# Substitutions in a minibinder against SecB

The target is the protein-export chaperone SecB from Leuconostoc.

Target sequence: MAVINFNNYSITKANYNEVDSFVKPQDNEIHIQSKFDFKIIDNDSESKTVVLWFNVEDSDNLPFRINVEISGEFKYDKGQDHNDSGFDGFRANALAILYPYLRNVVSQLTLLSNKFPSFILPTVNMYAVVQKHDEAVGLIKEE

Starting binder sequence: GVEAELEEEDGKYYFSFTYIDKNGEEAELKLELDENGNLTIKKATDEELLKYFISFYLEMAMYAAMMSDIKEFAEFLNEATKEFIEEFVKENQ

Predicted structure:
Amino acid sequence: MAVINFNNYSITKANYNEVDSFVKPQDNEIHIQSKFDFKIIDNDSESKTVVLWFNVEDSDNLPFRINVEISGEFKYDKGQDHNDSGFDGFRANALAILYPYLRNVVSQLTLLSNKFPSFILPTVNMYAVVQKHDEAVGLIKEE
Amino acid sequence: GVEAELEEEDGKYYFSFTYIDKNGEEAELKLELDENGNLTIKKATDEELLKYFISFYLEMAMYAAMMSDIKEFAEFLNEATKEFIEEFVKENQ
């Protein structure tokens, strides 16, 4: 029996729109500032909701808008948490479970074609996502 | 094939990809990645490739958040973009 148990997920936002009147900028530059982050909702001692999202900040040169969010329901089993880390100690695991679903939604909305083979991808490191989140909210020291 | 160059200056990364497009003409894709992981497409002479590159990059941008080091992401992006262009040109021959 695992410390965290994934129940299901739901897609809470899935918006992609091309800009109707996009005009190439004078300098032909396109600026992409993406955001990929999460939050945890403590429903009770066992029930946790993990929200994961990806979007691109609006800018004058951007030919599209994208905003994707999924919500995952997890059960936390304190009896299996031998190090007493709490659900917070398993955030990276929860993100790793949810990420493939988010990626699939982004891919389908942007119509990334079957023409392109799977790329060799780096080892996924959701601990980095957790660390960047904690630095941004002031939970750990930035350097 | 595709000629890929990656240069680093002051914590920013500059990418240059030169290749032969599906019309037999020289094409360029130039990118900049800033110290915060924000991407600027500086030049894209192949408009068809640009459309697919944006979709490709949105998937890669999620991996940027999963890497602890912007240099690691820049090196990954350089190789992944080279492969993307190679497959794009191959698929359209």

All structures and binding outcomes reported here are computed, not measured.

## Design 1

Our model suggests that I41E, K42N, F56W and F76G together severely hinder recognition of the target. In the starting binder, strand residue Ile41 pairs its backbone with target Ile30 and packs against it, while Lys42 forms a salt bridge with target Glu29. Binder Phe56 (helix 1) and Phe76 (helix 2) meet target Phe119 and Pro122, respectively. The variant cannot be placed reliably, so lost packing and charge pairing are only inferred causes.

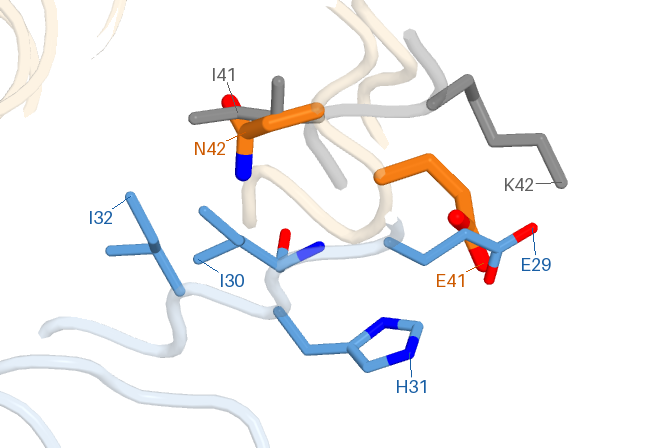
K42N and I41E overlaid on the earlier pose near target Glu29 and Ile30, with old side chains gray, new ones orange and target residues blue. Only one of the repeated predictions is pictured each time, with dashes for its possible hydrogen bonds; some don't hold up in repeat predictions, and the text doesn't count them.

## Design 2

Predicted affinity class for A61L with F84M: heavily compromised. In helix 1, Leu61 keeps target Phe54 and adds Ser34, but in helix 2, Met84 gives up target Phe116 and Phe119 and only grazes Pro117. The backbones of binder Ala65 and Met67 also lose hydrogen bonds to target Lys132. Lost aromatic packing and a disturbed helix end may both contribute.

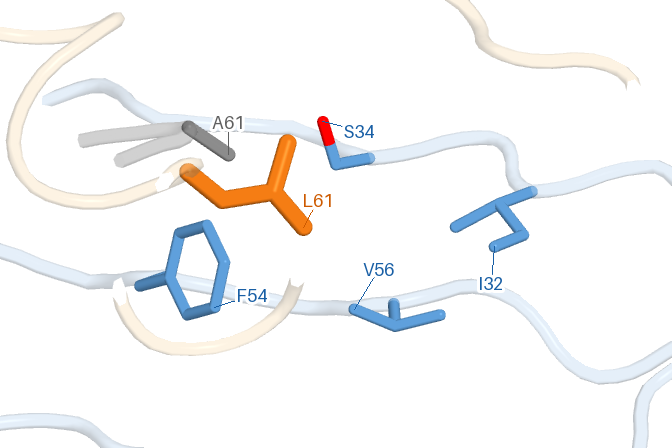
A61L beside target Ser34 and Phe54.

## Design 3

With I41H, E47Q, S55L and E83Q present, the binder's hold is expected to loosen sharply. In the running best, Ser55 of helix 1 sits against target Thr110 and Leu112, hydrogen-bonding to the Thr110 backbone. Binder Glu47 and Glu83 touch target Lys24 and Phe119, respectively. Leucine cannot make serine's side-chain bond, and histidine makes binder position 41 more polar, but no dependable complex emerges to test either explanation.

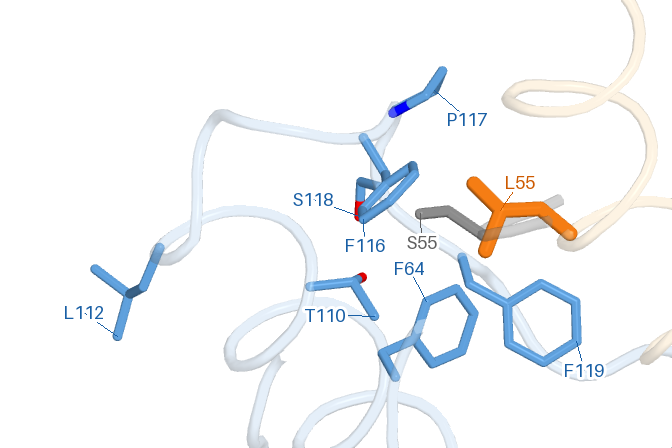
S55L near target Thr110, Leu112 and Phe116.

## Design 4

Our model suggests that F56Y, A65L, E83I and F88Y hinder recognition. Binder Tyr56 retains target Phe119, Ile83 loses it, and Tyr88 only brushes target Phe116. Near the end of helix 1, Leu65 contacts target Lys35 as well as Phe36, but binder positions 64 and 65 lose their backbone hydrogen bonds to target Lys132. These losses may outweigh the added packing.

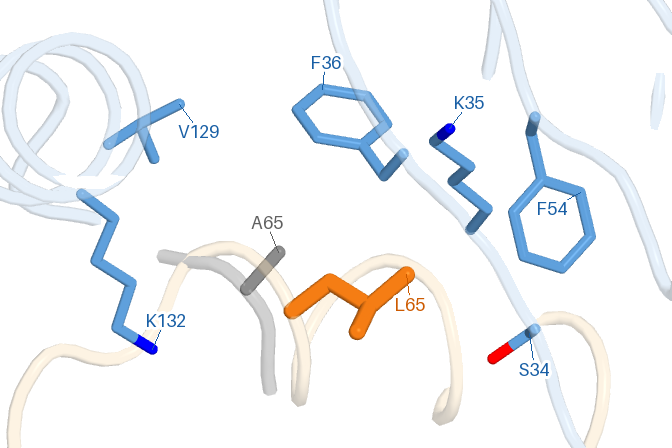
A65L with target Lys35, Phe36 and Lys132.

## Design 5

Modelled affinity for I41K, S55F, E59D and A61L is severely compromised. The original Glu59, in helix 1, forms a salt bridge with target Arg103 and a hydrogen bond with target Ser107. The variant's placement is uncertain. A shorter acid, a charge beside target Ile30 and extra bulk near target Thr110 and Phe54 are all possible liabilities.

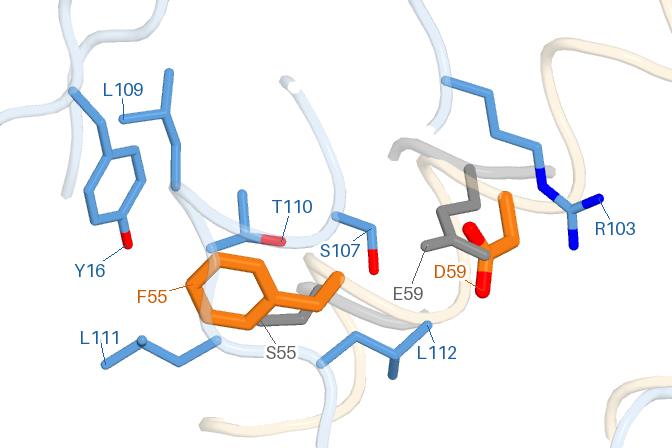
S55F and E59D overlaid on the earlier pose near target Arg103, Ser107 and Thr110.

## Design 6

With I41N, Y63F, F76L and E83L in place, the predicted hold loosens greatly. Binder Tyr63 hydrogen-bonds to target Arg103 and rests against target Leu121, and phenylalanine lacks its hydroxyl. Asn41 also replaces the nonpolar partner of target Ile30 with an amide. Without a credible bound structure, neither effect can be separated from the helix 2 substitutions.

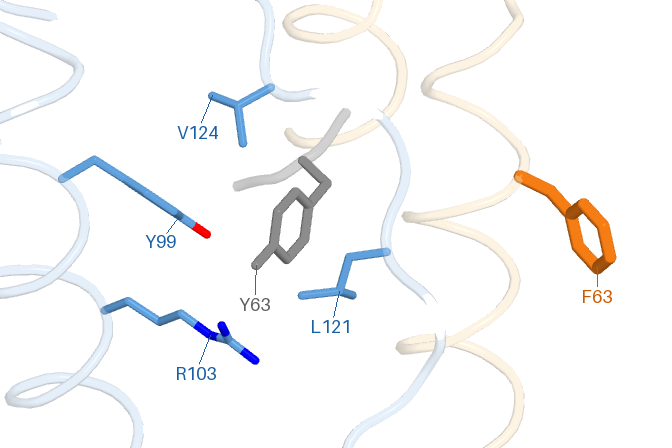
Y63F overlaid on the earlier pose near target Arg103 and Leu121.

## Design 7

Our model suggests that T40D, K42R, E83D and F88Y strongly hinder recognition. On the binder strand, Thr40 lies against target Glu29 and His31 and hydrogen-bonds to the latter. Aspartate here might repel Glu29 even though binder Arg42 preserves a positive charge, but the variant has no reliable pose to confirm this.

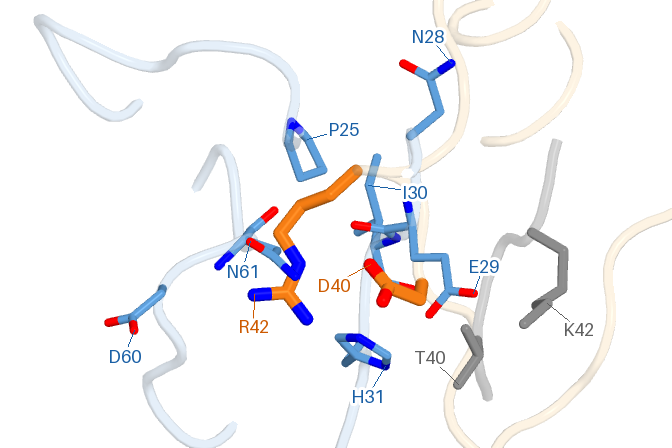
T40D and K42R overlaid on the earlier pose near target Glu29 and His31.

## Design 8

Predicted affinity class for I41L, F56Y, L58W and M60T: heavily compromised. Binder Leu58 fits among target Phe54, Phe64 and Ile66, whereas binder Met60 scarcely reaches target Leu121. Tryptophan may be too large for the hydrophobic site around position 58, although the new contacts cannot be established.

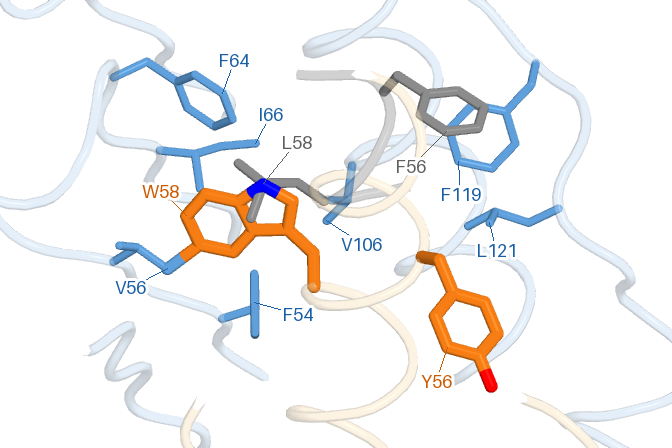
L58W and F56Y among target Phe54, Phe64, Ile66 and Phe119.

## Design 9

Provided I41Y, E47Q, S55I and F76Y are present, the binder's hold is predicted to loosen markedly. Larger side chains replace those facing target Ile30 and Thr110, and the ring facing target Pro122 gains a hydroxyl. Crowding is plausible, but no trustworthy arrangement of the complex is found.

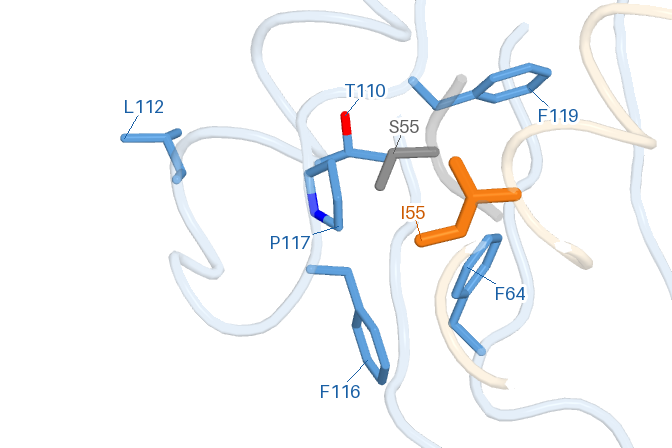
S55I near target Thr110 and Leu112.

## Design 10

Our model suggests that S55P with Y63G hinders recognition. Binder Pro55 touches target Thr110 and Phe116 without serine's hydrogen bond, and Gly63 loses target Arg103 and most contact with target Leu121. Strand pairing also slips, so that binder Ile41 replaces Leu39 opposite target Ile32. Proline and glycine both tend to destabilize helices, which may add to the cost.

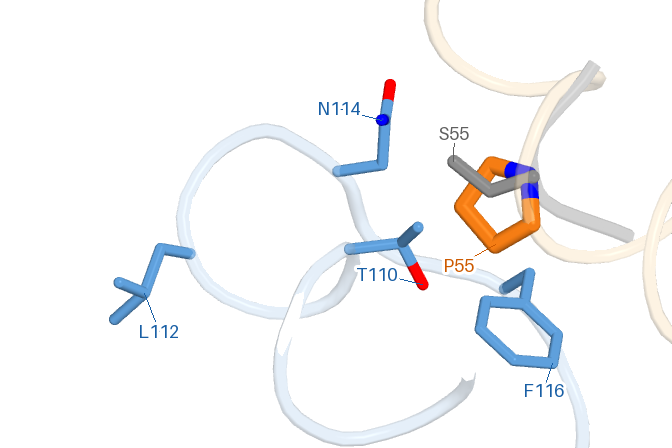
S55P beside target Thr110 and Phe116.

## Design 11

Predicted affinity class for S55A with N78F: improved. Binder Ala55 stays against target Thr110 but drops the hydrogen bond and the contact with target Leu112. Position 78, in helix 2, has no persistent target contact before or after. The contacts do not explain the gain, though alanine's preference for helices may help. Both substitutions carry forward, and this design replaces the starting binder as the running best.

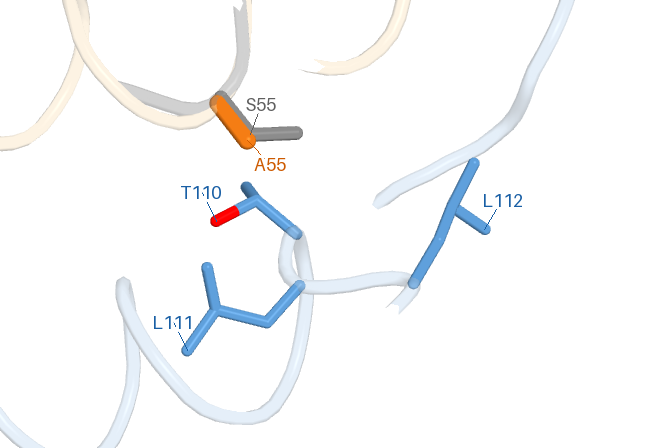
S55A beside target Thr110, Leu111 and Leu112.

## Design 12

With A44R, I54L, M66W and E83D added, the modelled hold loosens sharply. Binder Arg44 newly reaches target Asn28 and Ile30, and Leu54 adds target Pro63 and Phe116 to Phe64. At the end of helix 1, Trp66 gains target Phe36 and Val129 but loses the backbone hydrogen bond to target Asn125. Binder Asp83 leaves target Phe119. The binder also shifts, suggesting that the added bulk is accommodated at the expense of overall fit.

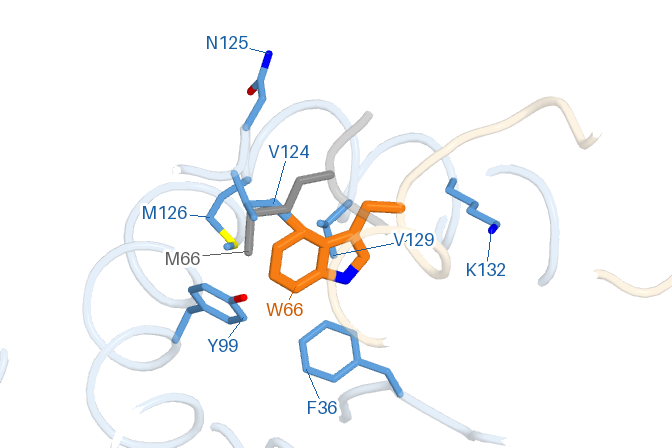
M66W among target Phe36, Tyr99, Asn125 and Val129.

## Design 13

Our model suggests that K51L with E91Y greatly hinders recognition. In helix 1, Leu51 meets target Phe22 and Phe116 where lysine had no stable partner, while Tyr91 loses a marginal contact with target Lys115. The binder moves, breaking hydrogen bonds from its Glu59 to target Ser107 and from its Ala65 backbone to target Lys132. The new hydrophobic contacts apparently do not compensate.

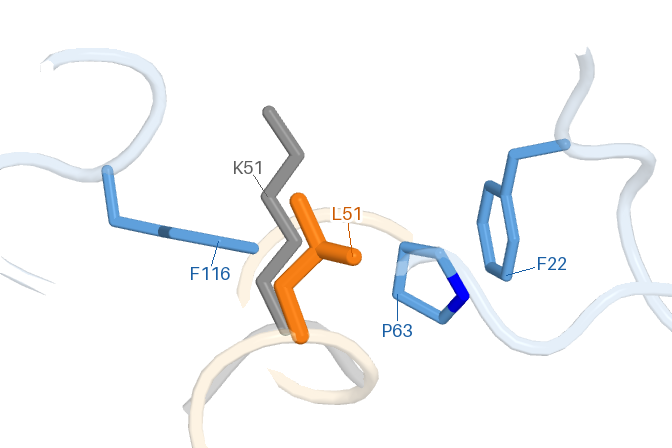
K51L near target Phe22, Pro63 and Phe116, with the old binder overlaid on the new pose.

## Design 14

Computed affinity for E59D with M66G is compromised. Binder Asp59 keeps the hydrogen bond to target Ser107 and gains a salt bridge with target Arg103. Gly66 still bonds to target Asn125 through its backbone but loses methionine's packing against target Tyr99, Val124, Asn125 and Met126. The missing side chain is the likelier cause, though it is not tested alone.

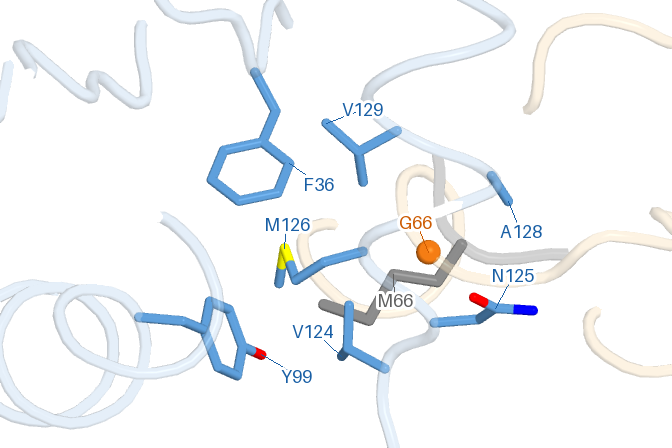
M66G near target Tyr99, Val124, Asn125 and Met126.

## Design 15

Provided T40I, E59Q, A65L and S68K are present, the binder's hold is predicted to tighten. Binder Ile40, a good strand former, retains target Glu29 and His31 without threonine's hydrogen bond. Gln59 trades target Ser107 for Phe119 and Ile120. Leu65 keeps target Phe36 and adds Val129, and the backbone hydrogen bond it loses to target Lys132 now comes from binder loop residue Lys68.

The pose shifts, bringing binder Lys51 against target Phe116 and binder Ile54 against target Ile32, while binder Phe56 leaves target Phe119. A65L also appears in the less favorable design 4, so any benefit from it probably depends on context. All four substitutions enter the running best.

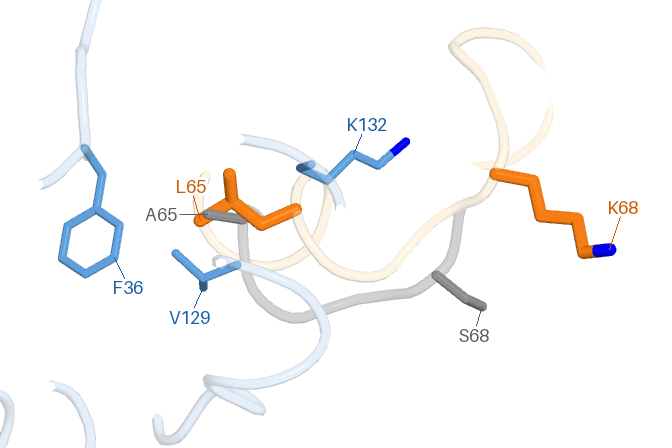
A65L and S68K with target Phe36, Val129 and Lys132.

## Design 16

Our model suggests that Q59W, A61N, M62I and Y63V severely hinder recognition. In the running best, Met62 reaches among target Phe36, Phe54, Tyr99, Leu121, Pro122 and Val124. Binder Tyr63 covers target Pro122, and Ala61 lightly touches target Ser34. The variant has no convincing placement. Beta-branched isoleucine and valine may weaken helix 1 and fit this surface poorly, and Trp59 may crowd it.

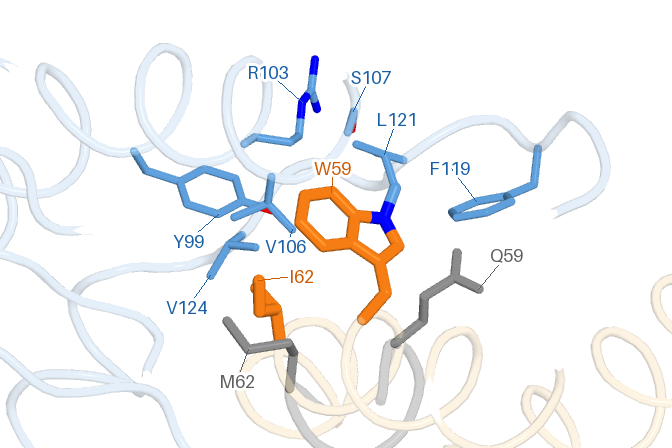
M62I and Q59W near target Tyr99, Phe119, Leu121 and Val124.

## Design 17

Predicted affinity class for I41L, Y52W, A55R and L65I: heavily compromised. Binder Leu41 keeps its pairing with target Ile30 but loses Ile32, and Trp52 moves from target Pro117 to Phe116. Arg55 leaves target Phe119 for Phe64, forming a hydrogen bond with target Tyr16 and a salt bridge with target Glu18. Ile65 adds target Val124 and Ala128. These contacts do not readily explain the decline, although burying arginine may be costly.

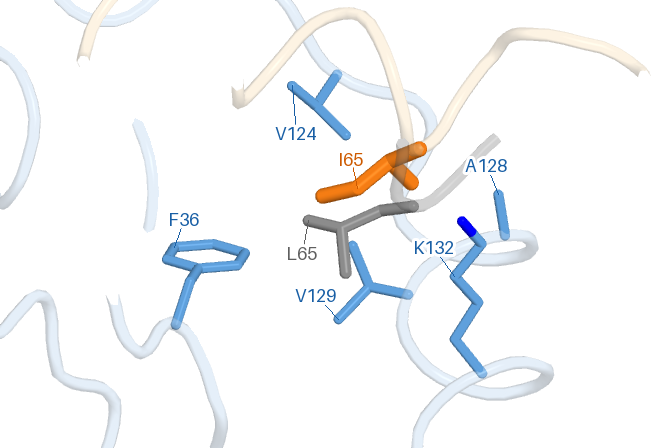
L65I among target Phe36, Val124, Ala128 and Val129.

## What the predictions favor

Design 15 is the overall best, carrying T40I, S55A, E59Q, A65L, S68K and N78F. Its predicted binding is far better than that of the starting binder, and its interface is modelled with confidence.

Final binder sequence: GVEAELEEEDGKYYFSFTYIDKNGEEAELKLELDENGNLIIKKATDEELLKYFIAFYLQMAMYALMMKDIKEFAEFLFEATKEFIEEFVKENQ

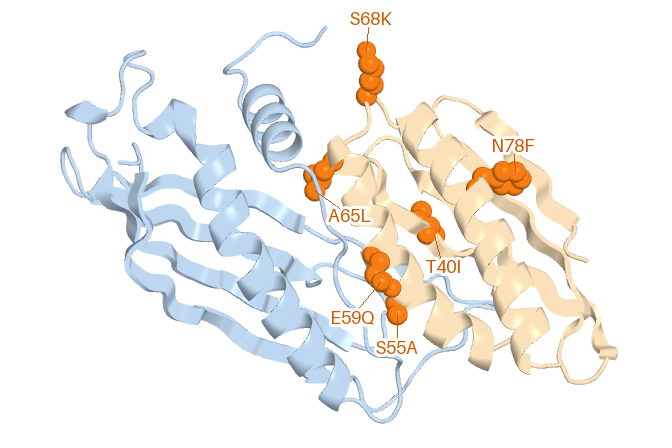
The final complex, with the target pale blue, the binder pale orange and side chains that differ from the start as orange spheres.

The predictions favor a binder strand whose Leu39 and Ile41 pair with the backbones of target Ile32 and Ile30, with an uncharged residue at 40 and Lys42 beside target Glu29. Every design that replaces Ile41 fares far worse, even with leucine, though each also carries other substitutions.

Helix 1 supplies most of the hydrophobic surface. Binder Leu50 meets target Phe22 and Ile30, and binder Ile54 and Leu58 meet target Phe64. Small Ala55 and neutral Gln59 lie against target Phe119. Flexible Met62 and Met66, aromatic Tyr63 and aliphatic Leu65 cover the patch around target Phe36, Pro122, Val124 and Val129. The following loop offers backbone hydrogen bonds to target Lys132 from positions 67 and 68.

Because the substitutions are tested in groups, the features to avoid are inferences: bulky residues at binder position 55, tryptophan at 58, an acid at 40, glycine or proline in helix 1, and added packing that leaves target Lys132 with fewer backbone partners.